Side-chain swaps in a minibinder against a cyanobacterial peptidase S1

The target was peptidase S1 from Cyanophyceae, possibly a single domain of it.

Target sequence: MRSLYGRLSILLLATLSATPVLSQGSNFDKLTLSLGFPQNSGLVAGYTGGSYSLSSIANKDDHGQACIGFGDETPDHIMVLEQDFSNLSVLVNTGGKDTTLVIQGPQGNSNQGNMRCGDDTGSSKDASVEDSSWQAGTYKIWVGSFEAGQQWDYTLTVRE

Starting binder: MIDAMKAFLAANGKATNAAKAFLANLKAFKENAEKSKGGGDDDDDEIDDVFYKLFKKLLKRLS

All structures and outcomes here were computed, and none has been tested in the laboratory.

The first mutant carried p.Ala33Phe in the binder's first helix, where alanine only grazed target Asn59. Predicted binding was unchanged, and the starting design remained the running best. The ring packed against Asn59, but the binder's Arg61 lost a salt bridge to target Glu147, perhaps offsetting any gain.

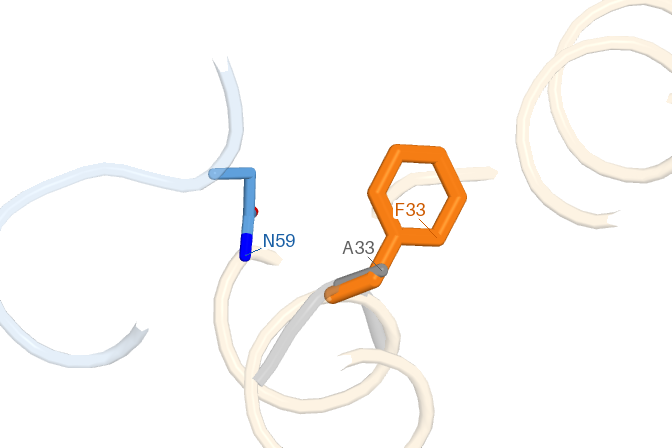
p.Ala33Phe beside target Asn59, with the old side chain gray, the new one orange and target residues blue. Here and below, any dashes link polar atoms that lie close in one sampled model; a bond that most other predictions lack is treated as absent in the text.

Next came p.Phe29Tyr + p.Leu54Tyr. Phe29, in the first helix, rested on target Asn59 and Ala66, and Leu54, in the second, on target Ile68 and Phe146. The pair was predicted to be harmful. No reliable binding pose emerged. Tyrosine may have crowded the hydrophobic patch under position 54, although neither swap was tested alone.

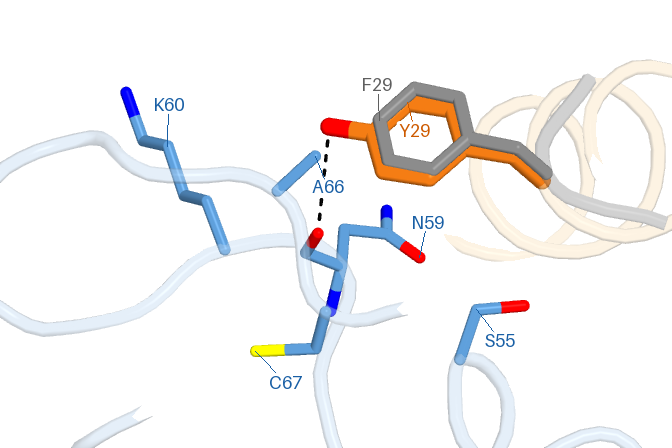
p.Phe29Tyr with target Ser55, Asn59, Lys60, Ala66 and Cys67.

The swap p.Asp42Glu lengthened an acidic side chain in the second helix that had no lasting contact with the target. It was predicted to be harmless but was not kept. Glutamate retained the charge and likewise stayed clear of the interface.

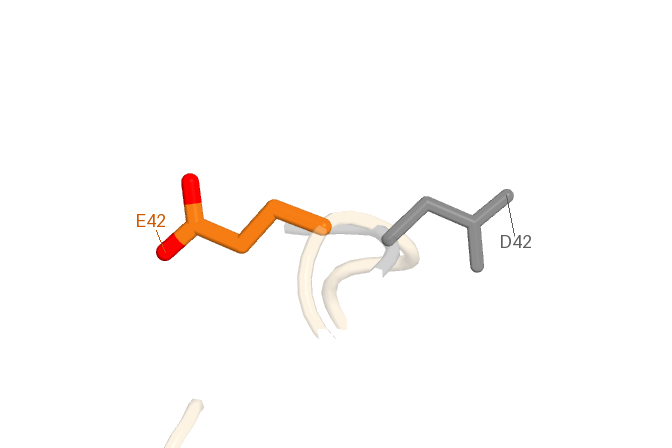
p.Asp42Glu, with no target residue near enough to draw.

Two first-helix positions changed in p.Ala10Arg + p.Asn25Ala. Ala10 made no steady target contact, whereas Asn25 hydrogen-bonded to the backbone of target Gly69 and Phe146 and packed against Phe70 and Phe146. This mutant ranked lower and could not be placed on the target with confidence. Losing the amide that bridged two target loops was the likelier cause, though an effect of Arg10 was not excluded.

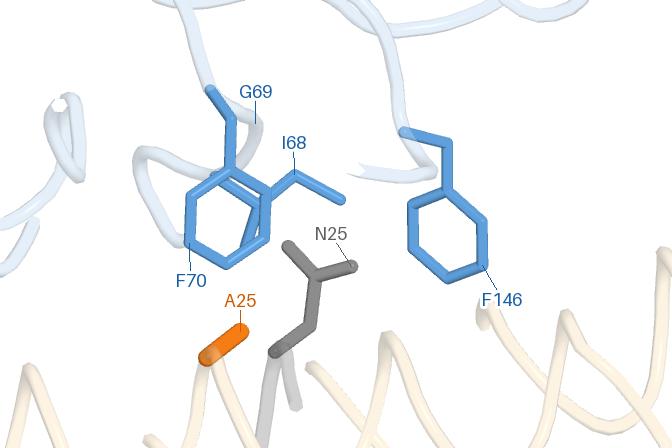
p.Asn25Ala with target Ile68, Gly69, Phe70 and Phe146.

Near the end of the second helix, p.Arg61His replaced an arginine that formed salt bridges with target Asp98 and Glu147 and lay against the positively charged Lys125. Predicted binding was improved, and the mutant became the running best. Histidine hydrogen-bonded to Asp98 and packed against it, Lys125 and Phe146, while the binder's Leu54 lost contact with Phe146. Relief of the repulsion from Lys125 may have outweighed the lost salt bridges.

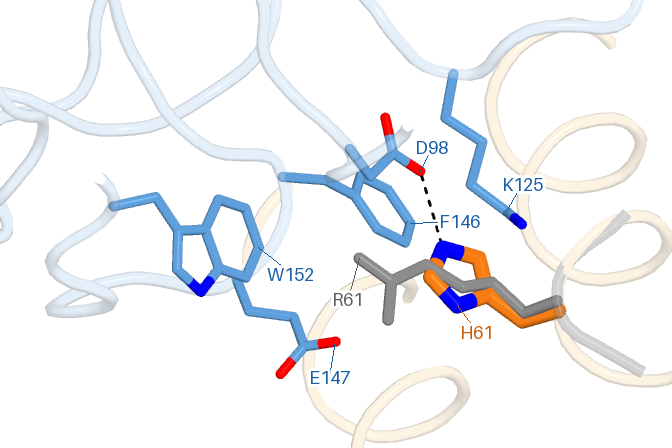
p.Arg61His with target Asp98, Lys125, Phe146, Glu147 and Trp152.

The mutant p.Phe22Leu + p.Glu46Phe altered both helices. Phe22 just brushed target Phe146, and Glu46 lay against target Lys60. The predicted effect was negative. Leu22 remained marginal, while Phe46 spread over target Asn59, Lys60 and Ala66. The binder's Phe29 gained packing, but its Ala28 left target Phe70 and its Asn32 lost contacts with target Ser53 and Ser55. This suggested a shifted first helix, for which either swap could have been responsible.

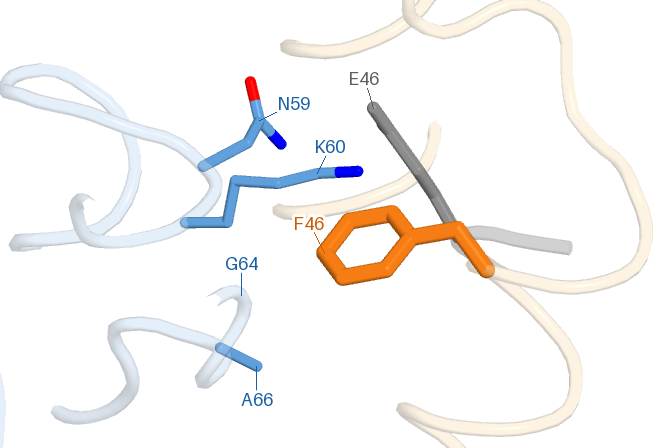
p.Glu46Phe with target Asn59, Lys60, Gly64 and Ala66.

In p.Ala28Leu + p.Val50Thr, the replaced residues were both small and nonpolar, Ala28 sitting against target Phe70 and Val50 against target Ala66. The mutant was expected to be a much weaker binder. Its pose was uncertain. Leucine may have been too large beside Phe70, or threonine's hydroxyl may have been ill suited to a nonpolar contact.

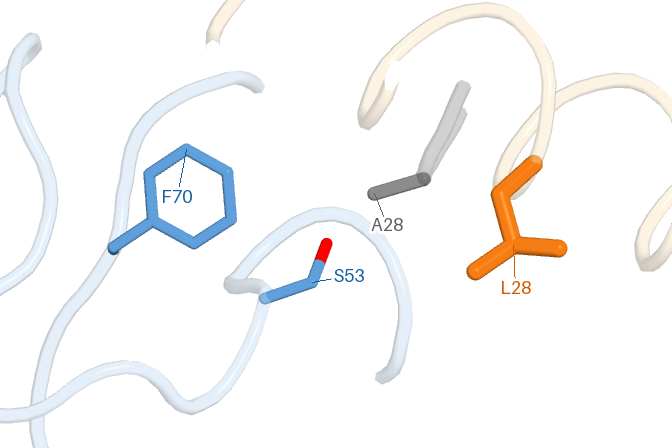
p.Ala28Leu, overlaid on the earlier design's pose, with target Ser53 and Phe70.

The swap p.Lys57Arg involved a well-connected residue of the second helix. Lys57 packed against target Ile68, Asp119 and Phe146, formed salt bridges with Asp98, Asp119 and Asp120, and hydrogen-bonded to the Asp119 backbone. Predicted binding was reduced. Arginine kept the salt bridges but bonded to the backbone of target Thr99 instead, and packing was lost both on Asp119 and between the binder's His61 and Asp98. Despite new contacts from the binder's Lys53 and Leu54, the broad guanidinium group seemed to fit this acidic site less well than lysine's compact amine.

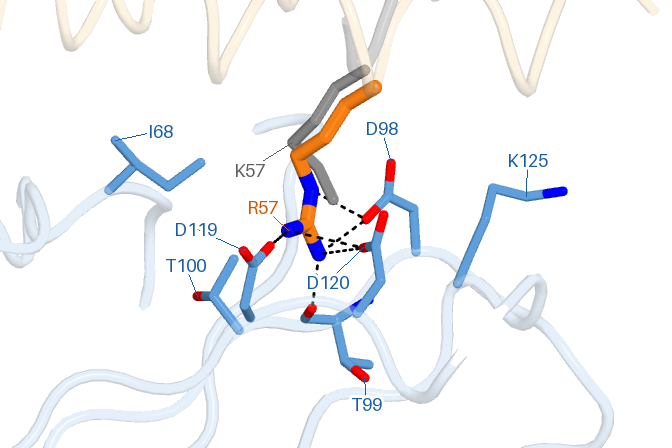
p.Lys57Arg with target Ile68, Asp98, Thr99, Thr100, Asp119, Asp120 and Lys125.

The combination p.Phe29Tyr + p.Ala33Leu changed residues one helical turn apart. Phe29 packed on target Asn59 and Ala66, and Ala33 scarcely reached Asn59. It ranked higher and was adopted as the running best. Tyr29 kept that packing, added target Ser55 and formed hydrogen bonds with Asn59 involving the backbone of each partner, while Leu33 packed on Asn59. Together they probably held this target loop more closely. The result also pointed to Tyr54 as the problem in the earlier tyrosine pair, although the backgrounds differed.

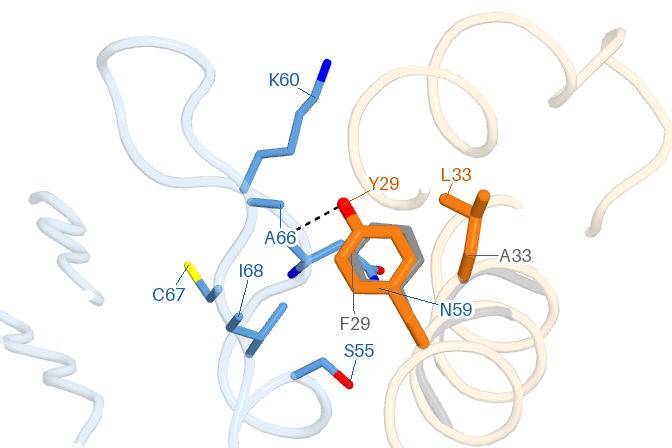
p.Phe29Tyr + p.Ala33Leu with target Ser55, Asn59, Lys60, Ala66, Cys67 and Ile68.

With p.Asn17Ser, a first-helix residue in only glancing contact with target Glu147 was shortened. The mutant ranked about level with the running best and was set aside. Serine hydrogen-bonded to Glu147, but such a bond at the edge of an interface competes with water and may have added little.

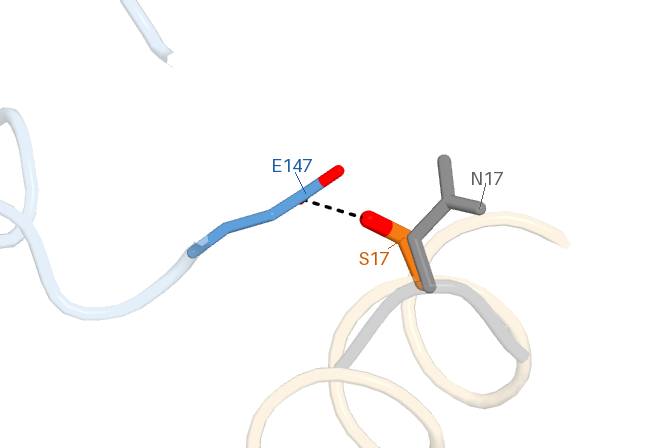
p.Asn17Ser beside target Glu147.

Aromatic rings entered both helices in p.Asn32Tyr + p.Val50Trp. Asn32 hydrogen-bonded to target Ser53, Ser55 and Ser56, and Val50 touched target Ala66. Predicted binding was sharply reduced, and no dependable pose was found. Tyrosine could have disrupted the bonds to the serines, and tryptophan could have propped the second helix away from the target; the two effects were not separated.

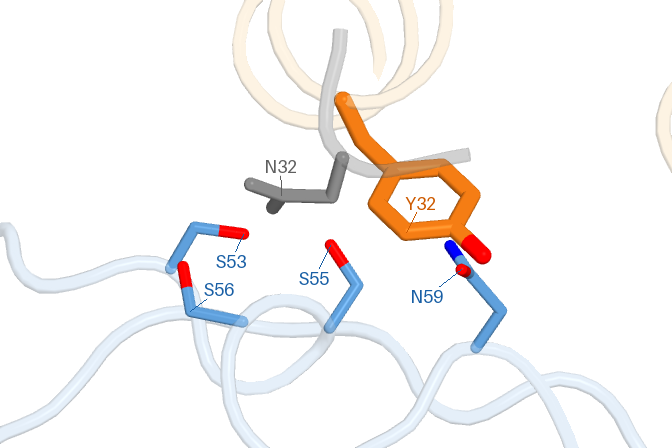
p.Asn32Tyr, overlaid on the earlier design's pose, with target Ser53, Ser55, Ser56 and Asn59.

The mutant p.Tyr29Phe + p.Leu33Phe revisited the residues facing target Asn59. Both packed against it, and Tyr29 also hydrogen-bonded to it and touched target Ser55 and Ala66. The change was predicted to be harmful. Both phenylalanines packed on Asn59, but position 29 lost its hydrogen bonds and the Ser55 contact. Since Phe33 had earlier been neutral relative to alanine, the missing hydroxyl was a plausible cause, though leucine may also have fitted position 33 better.

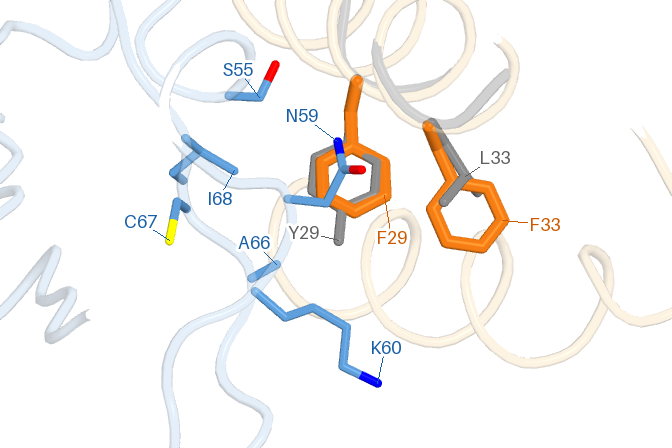
p.Tyr29Phe + p.Leu33Phe with target Ser55, Asn59, Lys60, Ala66, Cys67 and Ile68.

In the first helix, p.Ala21Tyr enlarged a residue that sat against target Phe146 and Glu147. This mutant was expected to be a weaker binder. Tyrosine touched the same residues, so the contacts did not explain the decline; the site may simply have lacked room for a ring.

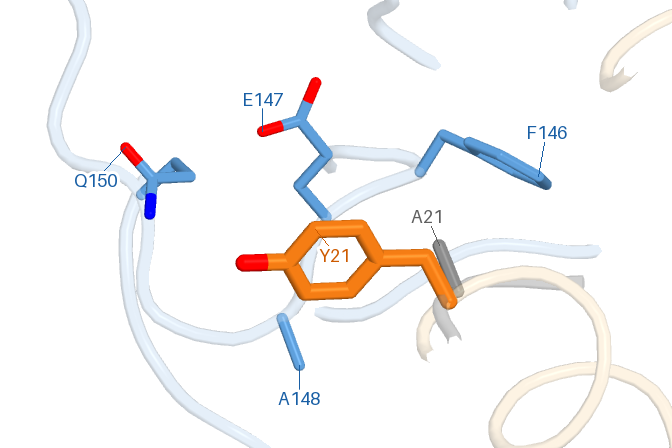
p.Ala21Tyr with target Phe146, Glu147, Ala148 and Gln150.

The swap p.Lys57Leu removed the amine that paired with target Asp98 and Asp119, along with part of the chain lying against Ile68 and Phe146. The predicted effect was strongly negative. Leucine still packed on Asp119 and Phe146, but the salt bridges, backbone hydrogen bond and Ile68 contact disappeared. The binder's His61 also traded packing on target Lys125 for a hydrogen bond to Glu147. Leaving the aspartates without this positive partner probably explained why leucine fared worse than arginine.

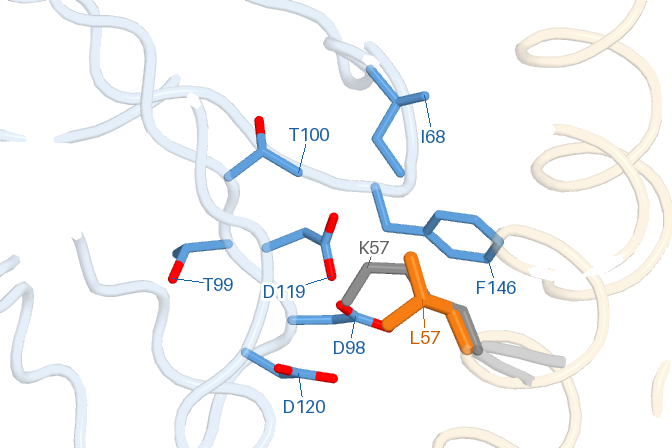
p.Lys57Leu with target Ile68, Asp98, Thr99, Thr100, Asp119, Asp120 and Phe146.

Next, p.His61Asn replaced the histidine that hydrogen-bonded to target Asp98 and packed against it, Lys125 and Phe146. Predicted binding was essentially unchanged, and histidine was retained. Asparagine kept the hydrogen bond without the packing, suggesting that an uncharged partner for Asp98 mattered more than the ring.

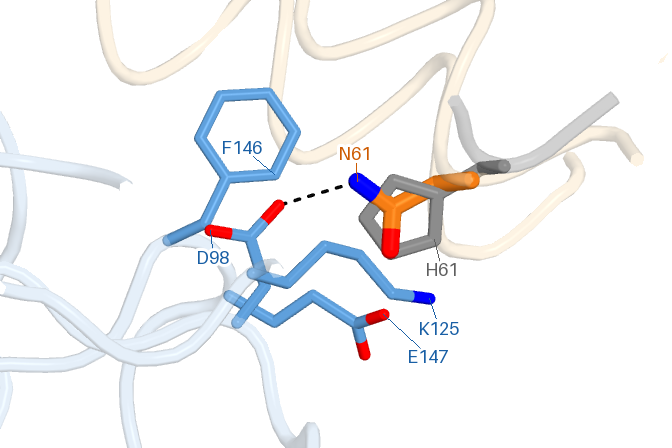
p.His61Asn with target Asp98, Lys125, Phe146 and Glu147.

Late in the first helix, p.Ser36Arg exchanged a serine that hydrogen-bonded to target Asn59. The swap was predicted to be helpful and joined the running best. Arginine kept a bond to Asn59, packed on target Ala58 and reached the backbone of Ser55 and Ser56. The binder's Leu33 gained a backbone hydrogen bond to Asn59, while its Asn32 lost one to Ser53. The long side chain probably helped by donating hydrogen bonds to carbonyls at the end of a short target helix.

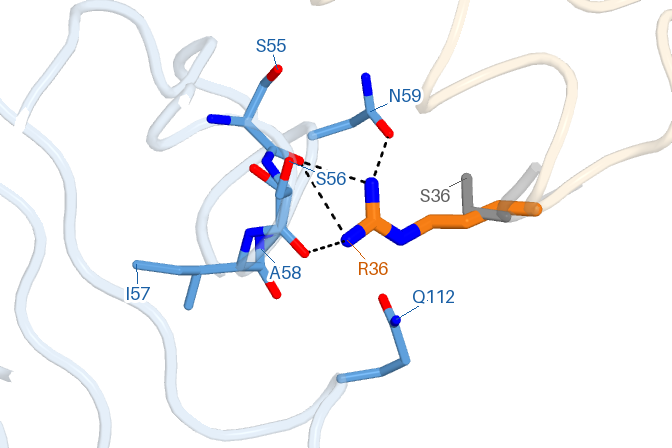
p.Ser36Arg with target Ser55, Ser56, Ile57, Ala58, Asn59 and Gln112.

The swap p.Asp49Glu extended a second-helix residue that had no persistent target contact. Its predicted effect was neutral, and it was not carried forward. Glutamate formed a salt bridge with target Lys60, but pairing flexible, probably exposed side chains may have brought little net gain.

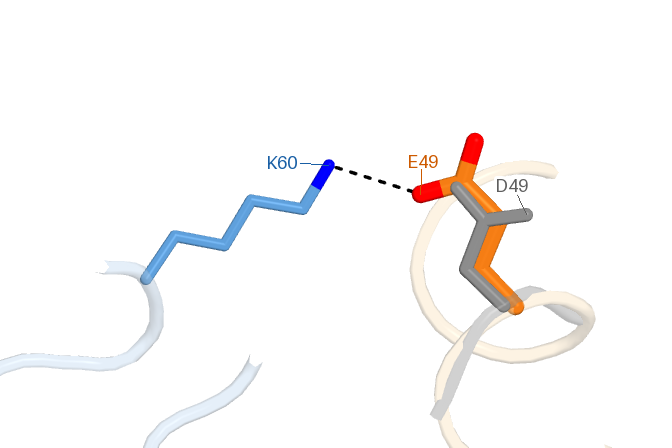
p.Asp49Glu beside target Lys60.

The best design overall carried p.Phe29Tyr + p.Ala33Leu + p.Ser36Arg + p.Arg61His. It ranked far higher than the starting binder, and its interface was predicted with confidence.

Final binder: MIDAMKAFLAANGKATNAAKAFLANLKAYKENLEKRKGGGDDDDDEIDDVFYKLFKKLLKHLS

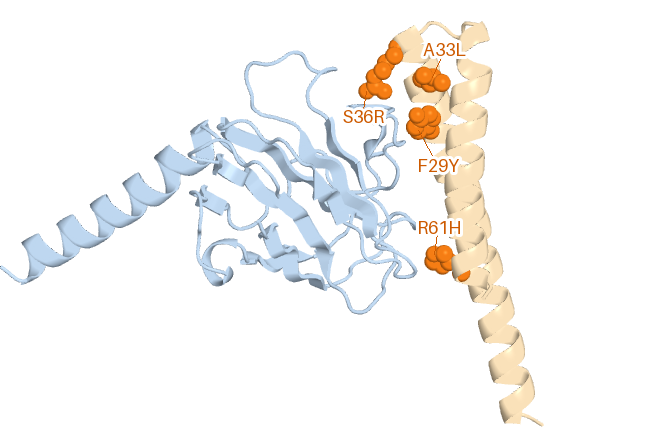
The final complex, with the target pale blue, the binder pale orange and side chains that differ from the start as orange spheres.

On the binder's second helix, the predictions favored lysine at 57 facing target Asp98 and Asp119, flanked by Lys53 and Lys60 pairing with target Asp119 and Asp120. They favored an uncharged hydrogen-bonding residue, histidine or asparagine, at 61 beside target Lys125. On the first helix, they favored Tyr29 together with Leu33 against target Asn59, and Arg36 reaching the target backbone at Ser55 and Ser56.

Less directly, since the evidence came from paired swaps, they favored keeping the binder's amides at 25 and 32, alanine at 28, glutamate at 46 and aliphatic residues at 50 and 54. They disfavored a bulky ring at 21, arginine at 57 and, above all, loss of the charge at 57. New peripheral polar contacts from binder positions 17 and 49 brought no predicted benefit.